# Mutating a nanobody against a cyanobacterial DUF3303 protein

The target is a DUF3303 domain-containing protein from Cyanobacteriota, and the sequence used here may be just one domain of it.

Target sequence: MTFYELIWRGEGCGDAADLEEALAFFQELKPKTMDWQAVCADPQYSPTIRRYTSFEAFLDNEDEVETIHPSADLLQRFAPEGPDA

The site combines a hydrophobic patch (target F3, F55, F58 and L59) with a strand running from E11 to A16. Acidic residues lie in and around both, including target E5, D15, E21, E56 and D60.

Starting nanobody: DVQLVESGGGLVQAGGSLRLSCAASGFPIRSYITYWGRQAPGKGREWVSGISARLGETAYASSVKGRFTISRDNAKNTLYLQMNNLKPEDTALYYCARILGLSGGELLDYWGQGTQVTVSS

The predicted pose of the binder on its target:
């Protein structure tokens, strides 16, 4: 099973079953005072998704098959709309 | 405060069984990737069995597959390792760990002090 590791502020913060779930998870971590443009411009946050072929591969410290640095535009497409917007 | 406290180790004859427990506090174990590792005398640390956070997917090192079973009880916030058909090669300090992620190409984790398992021939 493909295994997605989620990285926030340089640390692992969870796992996901697919890319959509990973992008949605980052919405819960974003500071309320910042938009995604600001977050992605600040290297201290650095939202990152690493894909591995399996959970065993991750535990074996095998190289990830893909590293995804989602753009601010991509993250904004998964941002929740305001209650009245 | 994060704490991981292992128990259940001991002296056992080859072919025997032990069940290790890891009581976690300061975080819900279902929300983090957790694993059992071990360190034998004169060897580096190696992972033995892991369980993913969200999916609950289990994994086993090839040396223990079919003999060890990882599980967790989210209500008790406790991780378990059932070890069957133990061999002298399984002698090690066993520890549980919570994965923090990668830093500098090295896996960062938060781990307990461990519980000794000694398998006599």

Numbering is sequential along each chain, not an antibody scheme. At the start, binder I33, W47, S52, A59 and I99 cover the hydrophobic patch, while the backbones of CDR2 and CDR3 hydrogen-bond to the strand. All structures and effects on binding here are a prediction model's presumably sensible guesses, and none has been measured. Each variant is made from the best design so far, called the current lead, and compared with it.

## Variant 1: I99->V

Binder I99 in CDR3 rests against target F58. With valine there, the variant comes out level in the prediction, so the starting design remains the current lead. V99 still reaches F58, which suggests that isoleucine's extra carbon adds little.

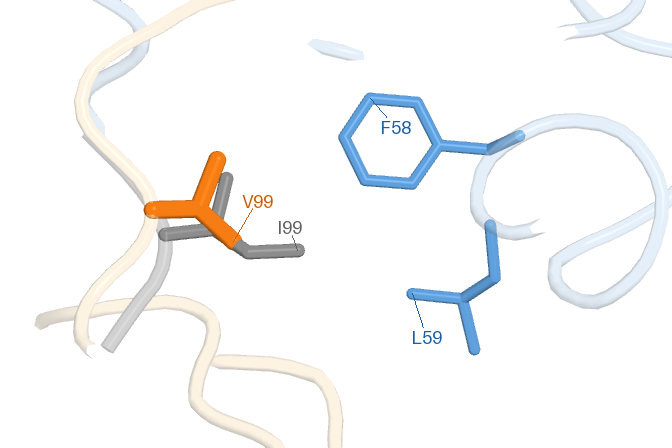
I99->V beside target F58 and L59, with the old side chain gray, the new one orange and target residues blue, as in all close-ups. The close-ups each come from a single predicted structure, whose polar contacts are dashed; the text follows the consensus of the predictions, so the two can differ.

## Variant 2: A53->R

In CDR2, binder A53 hydrogen-bonds to target D15 through its backbone. The prediction is a tie, and alanine stays. Arginine keeps that bond, forms a salt bridge with D15 and touches target G14, while binder W47 picks up target E56. The cost of ordering and desolvating a long charged side chain may offset these additions.

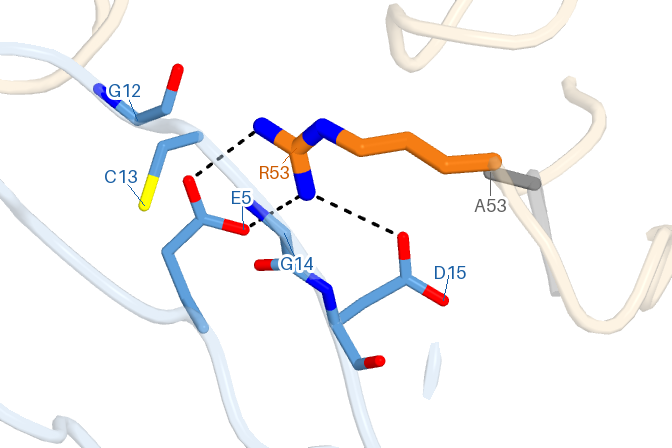
A53->R with target E5 and G12 through D15.

## Variant 3: R54->K

Binder R54 in CDR2 has a salt bridge with target E21 and a backbone hydrogen bond to target D15. Lysine comes out neither ahead nor behind and is not kept. It retains the backbone bond but leaves E21 for target F25, so the salt bridge appears dispensable.

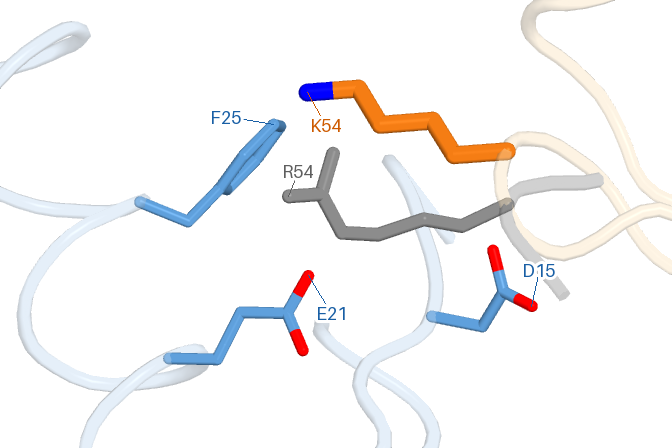
R54->K among target D15, E21 and F25.

## Variant 4: E106->R

Binder E106 sits in CDR3 without any consistent target contact. The charge reversal comes out ahead in the prediction and becomes the current lead.

R106 only grazes target N61, and binder L55 gains contact with target A16, so direct contacts explain little. Electrostatics is a plausible reason: near such an acidic surface, swapping a negative charge for a positive one can help without a specific salt bridge.

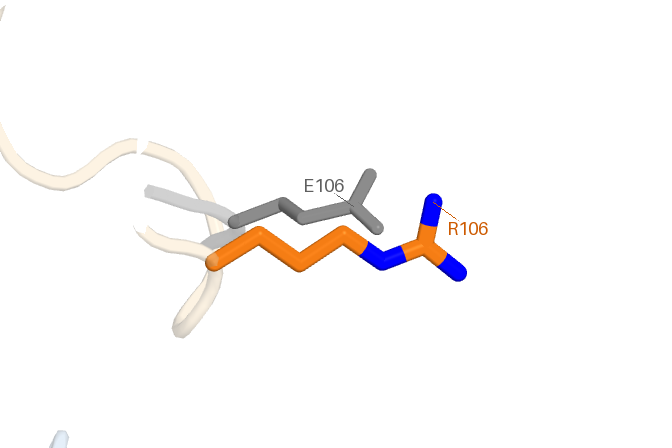
E106->R, with no target residue near enough to be drawn.

## Variant 5: A53->R

With R106 in place, binder A53 still offers target D15 only a backbone hydrogen bond. Arginine comes out even with the current lead and is set aside.

R53 lies along target C13 to D15, bonding to the G14 backbone and forming a salt bridge with D15. Losses elsewhere may cancel this: binder R54 gives up its bond to D15, and binder L102 leaves target Y52. The backbone bond to target G12 also shifts from binder L100 to G101.

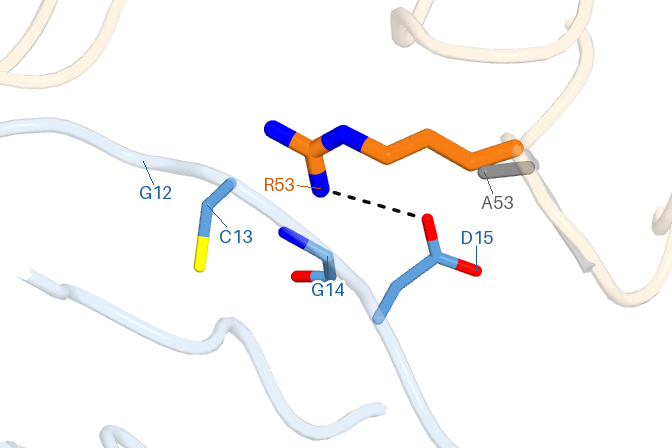
A53->R alongside target G12, C13, G14 and D15.

## Variant 6: G50->Y/S52->G

Both positions are in CDR2. Binder G50 brushes target F55 and L59, while S52 sits against target F3, D15 and F55 and hydrogen-bonds to D15. The pair falls far behind in the prediction and is dropped.

The variant cannot be placed reliably on the target, so there are no new contacts to interpret. Tyrosine may be too large for the space above G50, and glycine removes the serine hydroxyl, but the two effects cannot be separated.

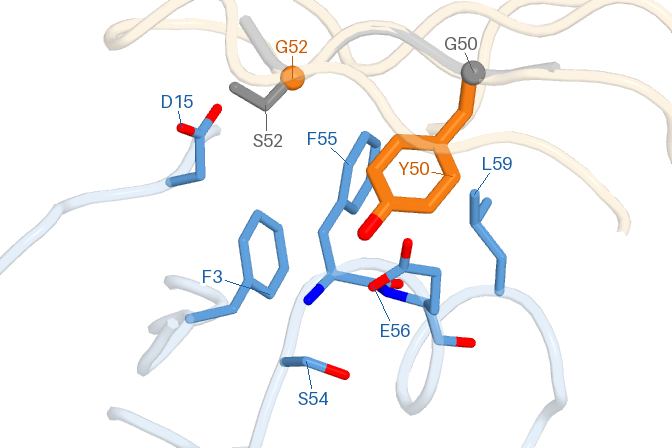
G50->Y/S52->G laid onto the earlier design's pose, near target F3, D15, F55 and L59.

## Variant 7: T58->S/L102->Y

Binder T58 in CDR2 lightly touches target F55. In CDR3, L102 leans on target Y52 and bonds to target R50 through its backbone. The predicted standing is unchanged, and neither mutation is kept.

S58 skims target F55 and E56, while Y102 contacts target F58 and N61 and hydrogen-bonds to the F58 backbone. This looks like an exchange of similarly useful contacts.

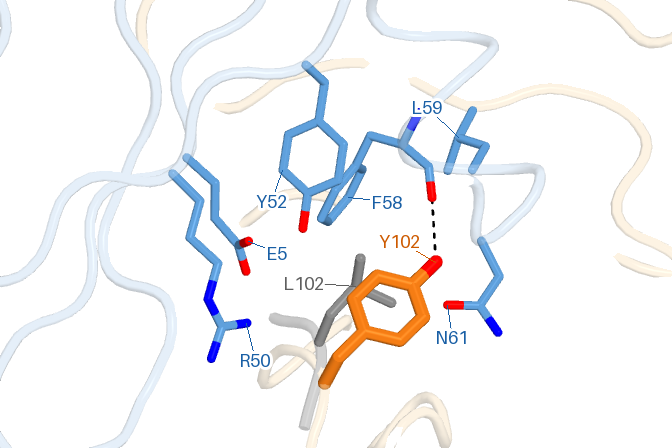
L102->Y with nearby target residues including R50, Y52, F58 and N61.

## Variant 8: L55->M

Binder L55 in CDR2 lies against target A16 and A17. Methionine ties with it in the prediction, so leucine stays. M55 contacts target E21 instead, binder L100 loses its backbone bond to target G12, and L102 leaves target Y52. The contacts do not show why those losses are tolerated.

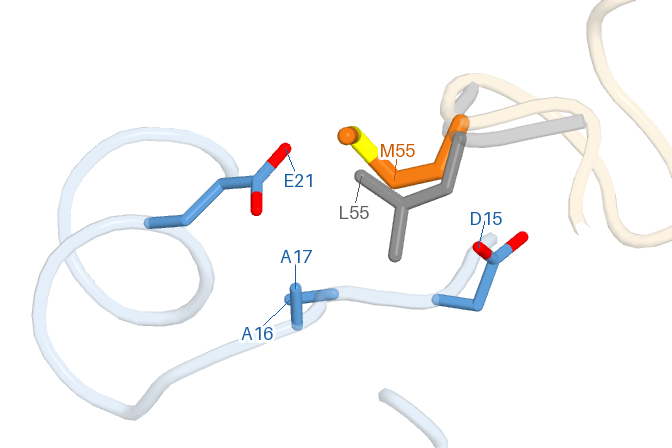
L55->M near target D15, A16, A17 and E21.

## Variant 9: L107->F

In CDR3, binder L107 touches the ring of target F58. The variant comes out about level and is not carried forward. F107 only just reaches target N61, and binder L102 loses target Y52. Meanwhile binder L100 meets target E11 and hands the target G12 backbone bond to G101. The loop seems able to adjust at little net cost.

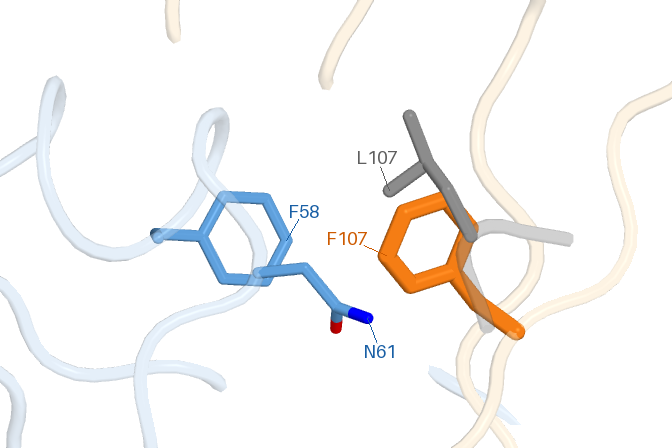
L107->F beside target F58 and N61.

## Variant 10: G101->T

Binder G101 in CDR3 makes only glancing contact with target E5 and G12. The prediction puts threonine ahead, and it joins R106 in the current lead.

T101 hydrogen-bonds to target E5, nestles against E5 and I7, and takes over the G12 backbone bond from binder L100. The backbone of binder S103 now bonds to target G10 and R50, although L102 loses target Y52. Threonine probably suits this spot because it offers a hydroxyl to the acid and a methyl to the hydrophobic neighbor, while restraining a loop that glycine leaves flexible.

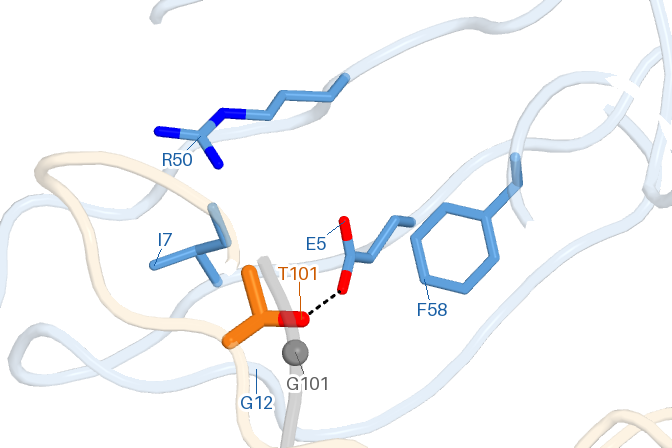
G101->T among target E5, I7, G12, R50 and F58.

## Variant 11: S52->Y

Binder S52 lies against target F3 and F55 and hydrogen-bonds to target D15. Tyrosine comes out behind in the prediction, so serine stays.

Y52 touches all three residues but lacks the hydrogen bond. Binder L55 also loses its backbone bond to D15, and binder E57 leaves target F55. New contacts from binder W47 and R106 do not compensate. The ring likely crowds a place suited to a small polar group.

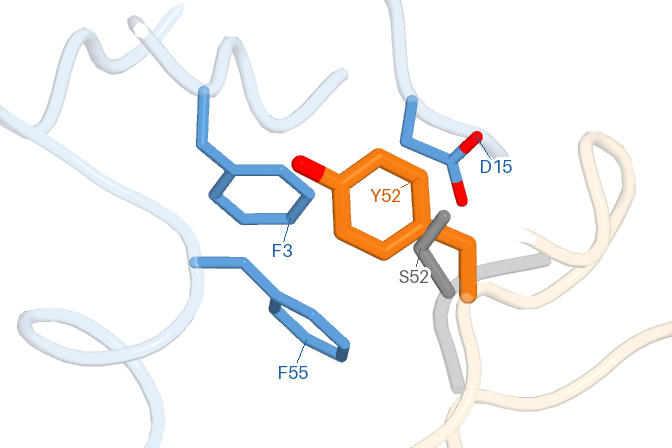
S52->Y with target F3, D15 and F55.

## Variant 12: A59->F

The methyl of binder A59 in CDR2 sits against target helix residues F55 and E56. Phenylalanine lands far behind in the prediction and is discarded.

F59 keeps only the F55 contact. Binder S52 comes away from target F3 and F55, and W47 trades its packing against target D60 for E56. There is probably no room for a ring, so the binder shifts on the hydrophobic patch.

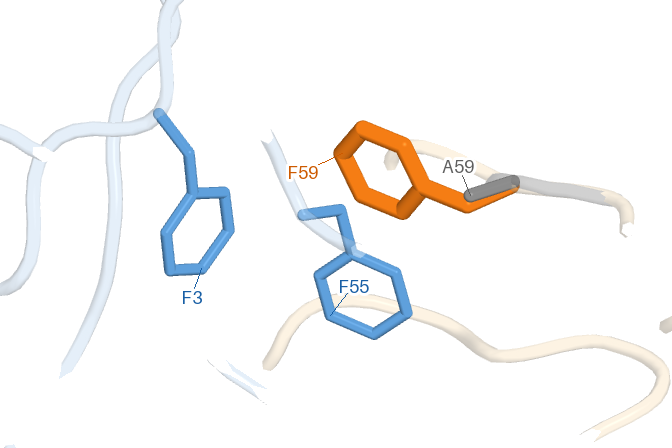
A59->F near target F3 and F55, with the old binder laid onto the new pose.

## Variant 13: A53->R

The current lead now carries T101 and R106, and its A53 still has just the backbone bond to target D15. Here arginine comes out ahead in the prediction and is kept.

As in variant 5, R53 runs along target C13 to D15 and bonds to G14 and D15, while binder R54 loses its D15 bond. This time R53 also forms a salt bridge with target E5, and binder T101 settles against target G12. The two backgrounds differ only by T101, which may hold E5 where arginine can reach it. A neutral mutation can be worth retesting once its surroundings change.

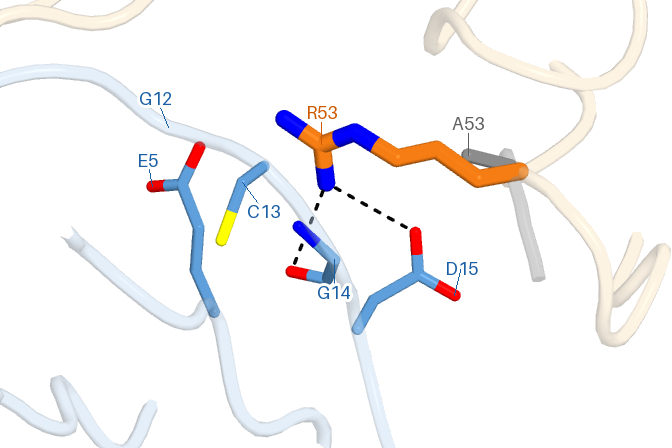
A53->R with target E5, G12, C13, G14 and D15.

## Variant 14: L55->N

Binder L55 now rests on target A16. Asparagine draws level in the prediction and is not adopted. It replaces that contact with a hydrogen bond to target E21. Together with the methionine result, this suggests a forgiving position.

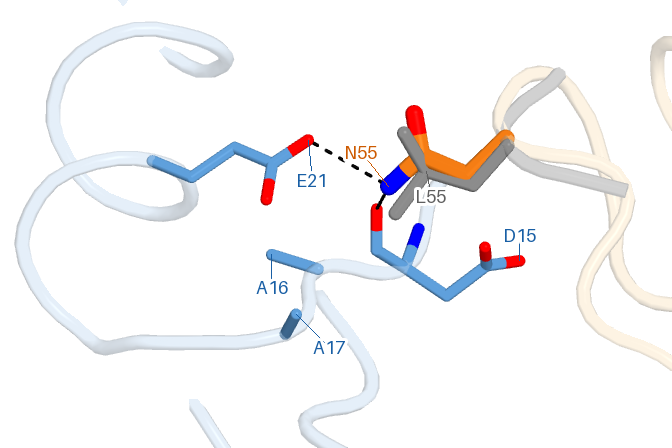
L55->N beside target D15 through A17 and E21.

## Variant 15: S103->D/G105->E

In CDR3, the backbone of binder S103 bonds to target G10 and R50, and G105 grazes R50. The double mutant comes out behind in the prediction, leaving the current lead in place.

D103 keeps only the G10 bond, and E105 finds no stable partner. Binder G104 gains a backbone bond to R50, but L102 loses its own, and T101 fits less closely against target G12. Adding negative charge near an acidic target is a likely cause, though neither mutation can be blamed individually.

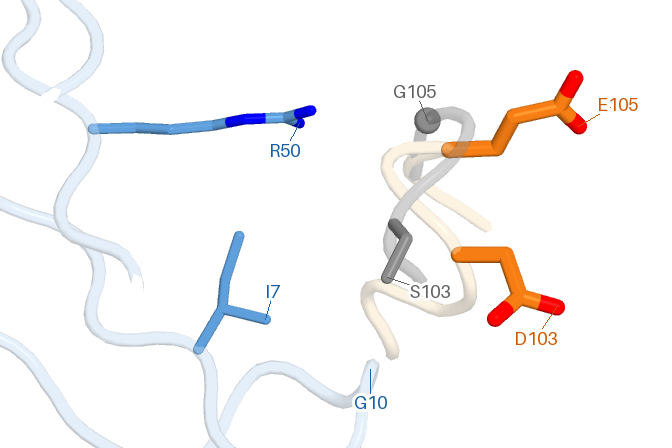
S103->D/G105->E near target I7, G10 and R50.

## Variant 16: R53->H

Binder R53 bridges target E5 and D15 and bonds to the target G14 backbone. The prediction places histidine behind, and arginine stays. H53 touches target G14 and F25 and hydrogen-bonds to D15, and binder R54 regains its D15 bond, but the salt bridges are gone. Being shorter and mostly uncharged, histidine presumably cannot link the acids.

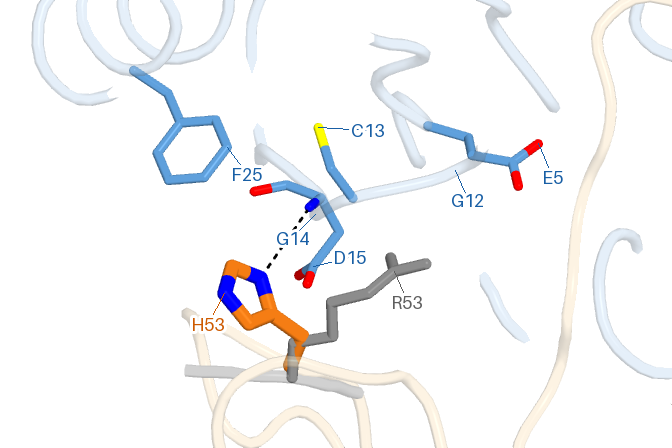
R53->H with target E5, G12 through D15, and F25.

## Variant 17: L102->Q

Binder L102 now engages the target through a backbone bond to R50. Glutamine comes out even and is not kept. The bond survives, as expected for a main-chain interaction. Binder L100, T101 and R106 lose close contact with target E11, G12 and F58 respectively, at no evident predicted cost.

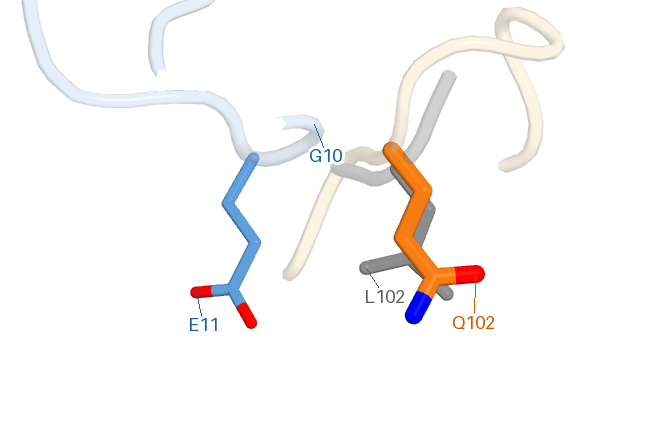
L102->Q beside target G10 and E11.

## Variant 18: L102->R

The same binder leucine, with its backbone bond to target R50, becomes arginine. This too is a predicted tie, and leucine remains. R102 lacks that bond and merely skims target I7, G10 and E11, while binder R106 gains a bond to the target L59 backbone. Extra positive charge apparently does not help everywhere.

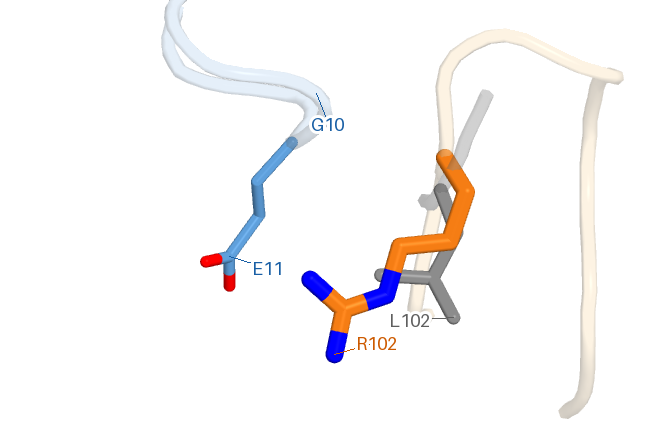
L102->R next to target G10 and E11.

## Variant 19: R54->N/S103->L

In the current lead, binder R54 touches target F25 and forms a salt bridge with target E28, while S103 has backbone bonds to target G10 and R50. The pair comes out ahead in the prediction, and both mutations are kept.

N54 contacts target D15 and F25 and hydrogen-bonds to the D15 backbone. L103 keeps the R50 bond and rests against G10 instead of bonding to it. Binder R53 and L55 gain contact with target G12 and D15 respectively, while I33 leaves target F3 and I99 leaves target F58. A closer fit along the strand may explain the gain, but neither mutation is tested alone.

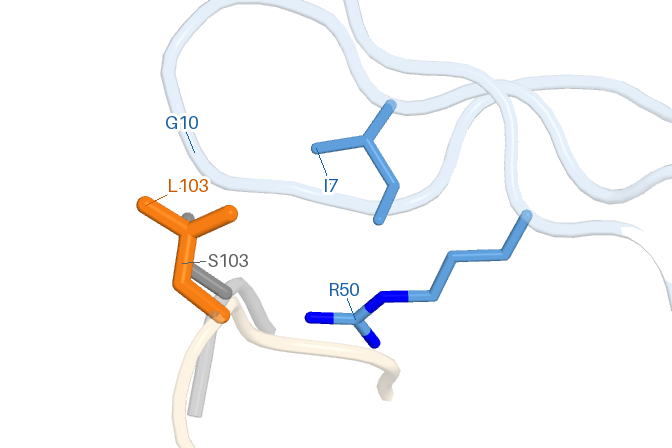
S103->L with target I7, G10 and R50.

## The resulting design

The best design overall is variant 19, which carries A53->R/R54->N/G101->T/S103->L/E106->R. It comes out far ahead of the starting nanobody in the prediction, with a confidently modelled interface.

Final sequence: DVQLVESGGGLVQAGGSLRLSCAASGFPIRSYITYWGRQAPGKGREWVSGISRNLGETAYASSVKGRFTISRDNAKNTLYLQMNNLKPEDTALYYCARILTLLGGRLLDYWGQGTQVTVSS

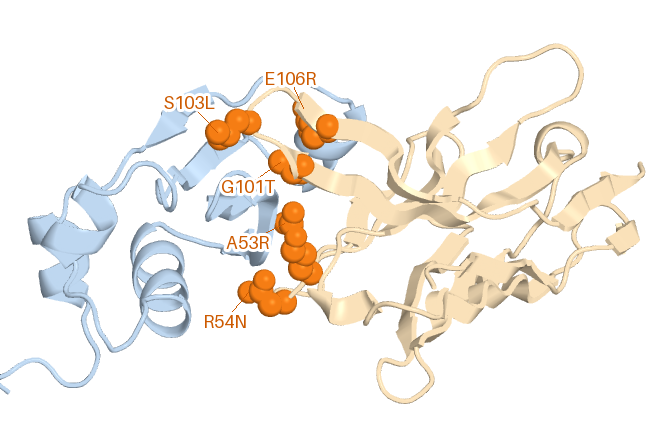
The whole final complex, with the target pale blue, the binder pale orange and the side chains that differ from the start as orange spheres.

## What this target wants from a binder

Along the target strand, the predictions favor threonine at binder 101, bonding to target E5 and G12, together with arginine at 53, spanning target E5 and D15. Asparagine at 54 and leucine at 103 are favored as a pair. At binder 106 they prefer arginine to glutamate, and in the final model it hydrogen-bonds to target N61 and the backbones of F58 and E62.

Binder I33, W47, S52 and A59 carry the interface over the hydrophobic patch. The predictions favor keeping a small hydrogen-bonding side chain at 52 and a small one at 59. Binder 55, 99, 102 and 107 tolerate the replacements tried.

The changes to avoid for predicted binding are aromatic rings at binder 52 or 59, histidine in place of R53, the G50->Y/S52->G combination, and acids placed together at 103 and 105.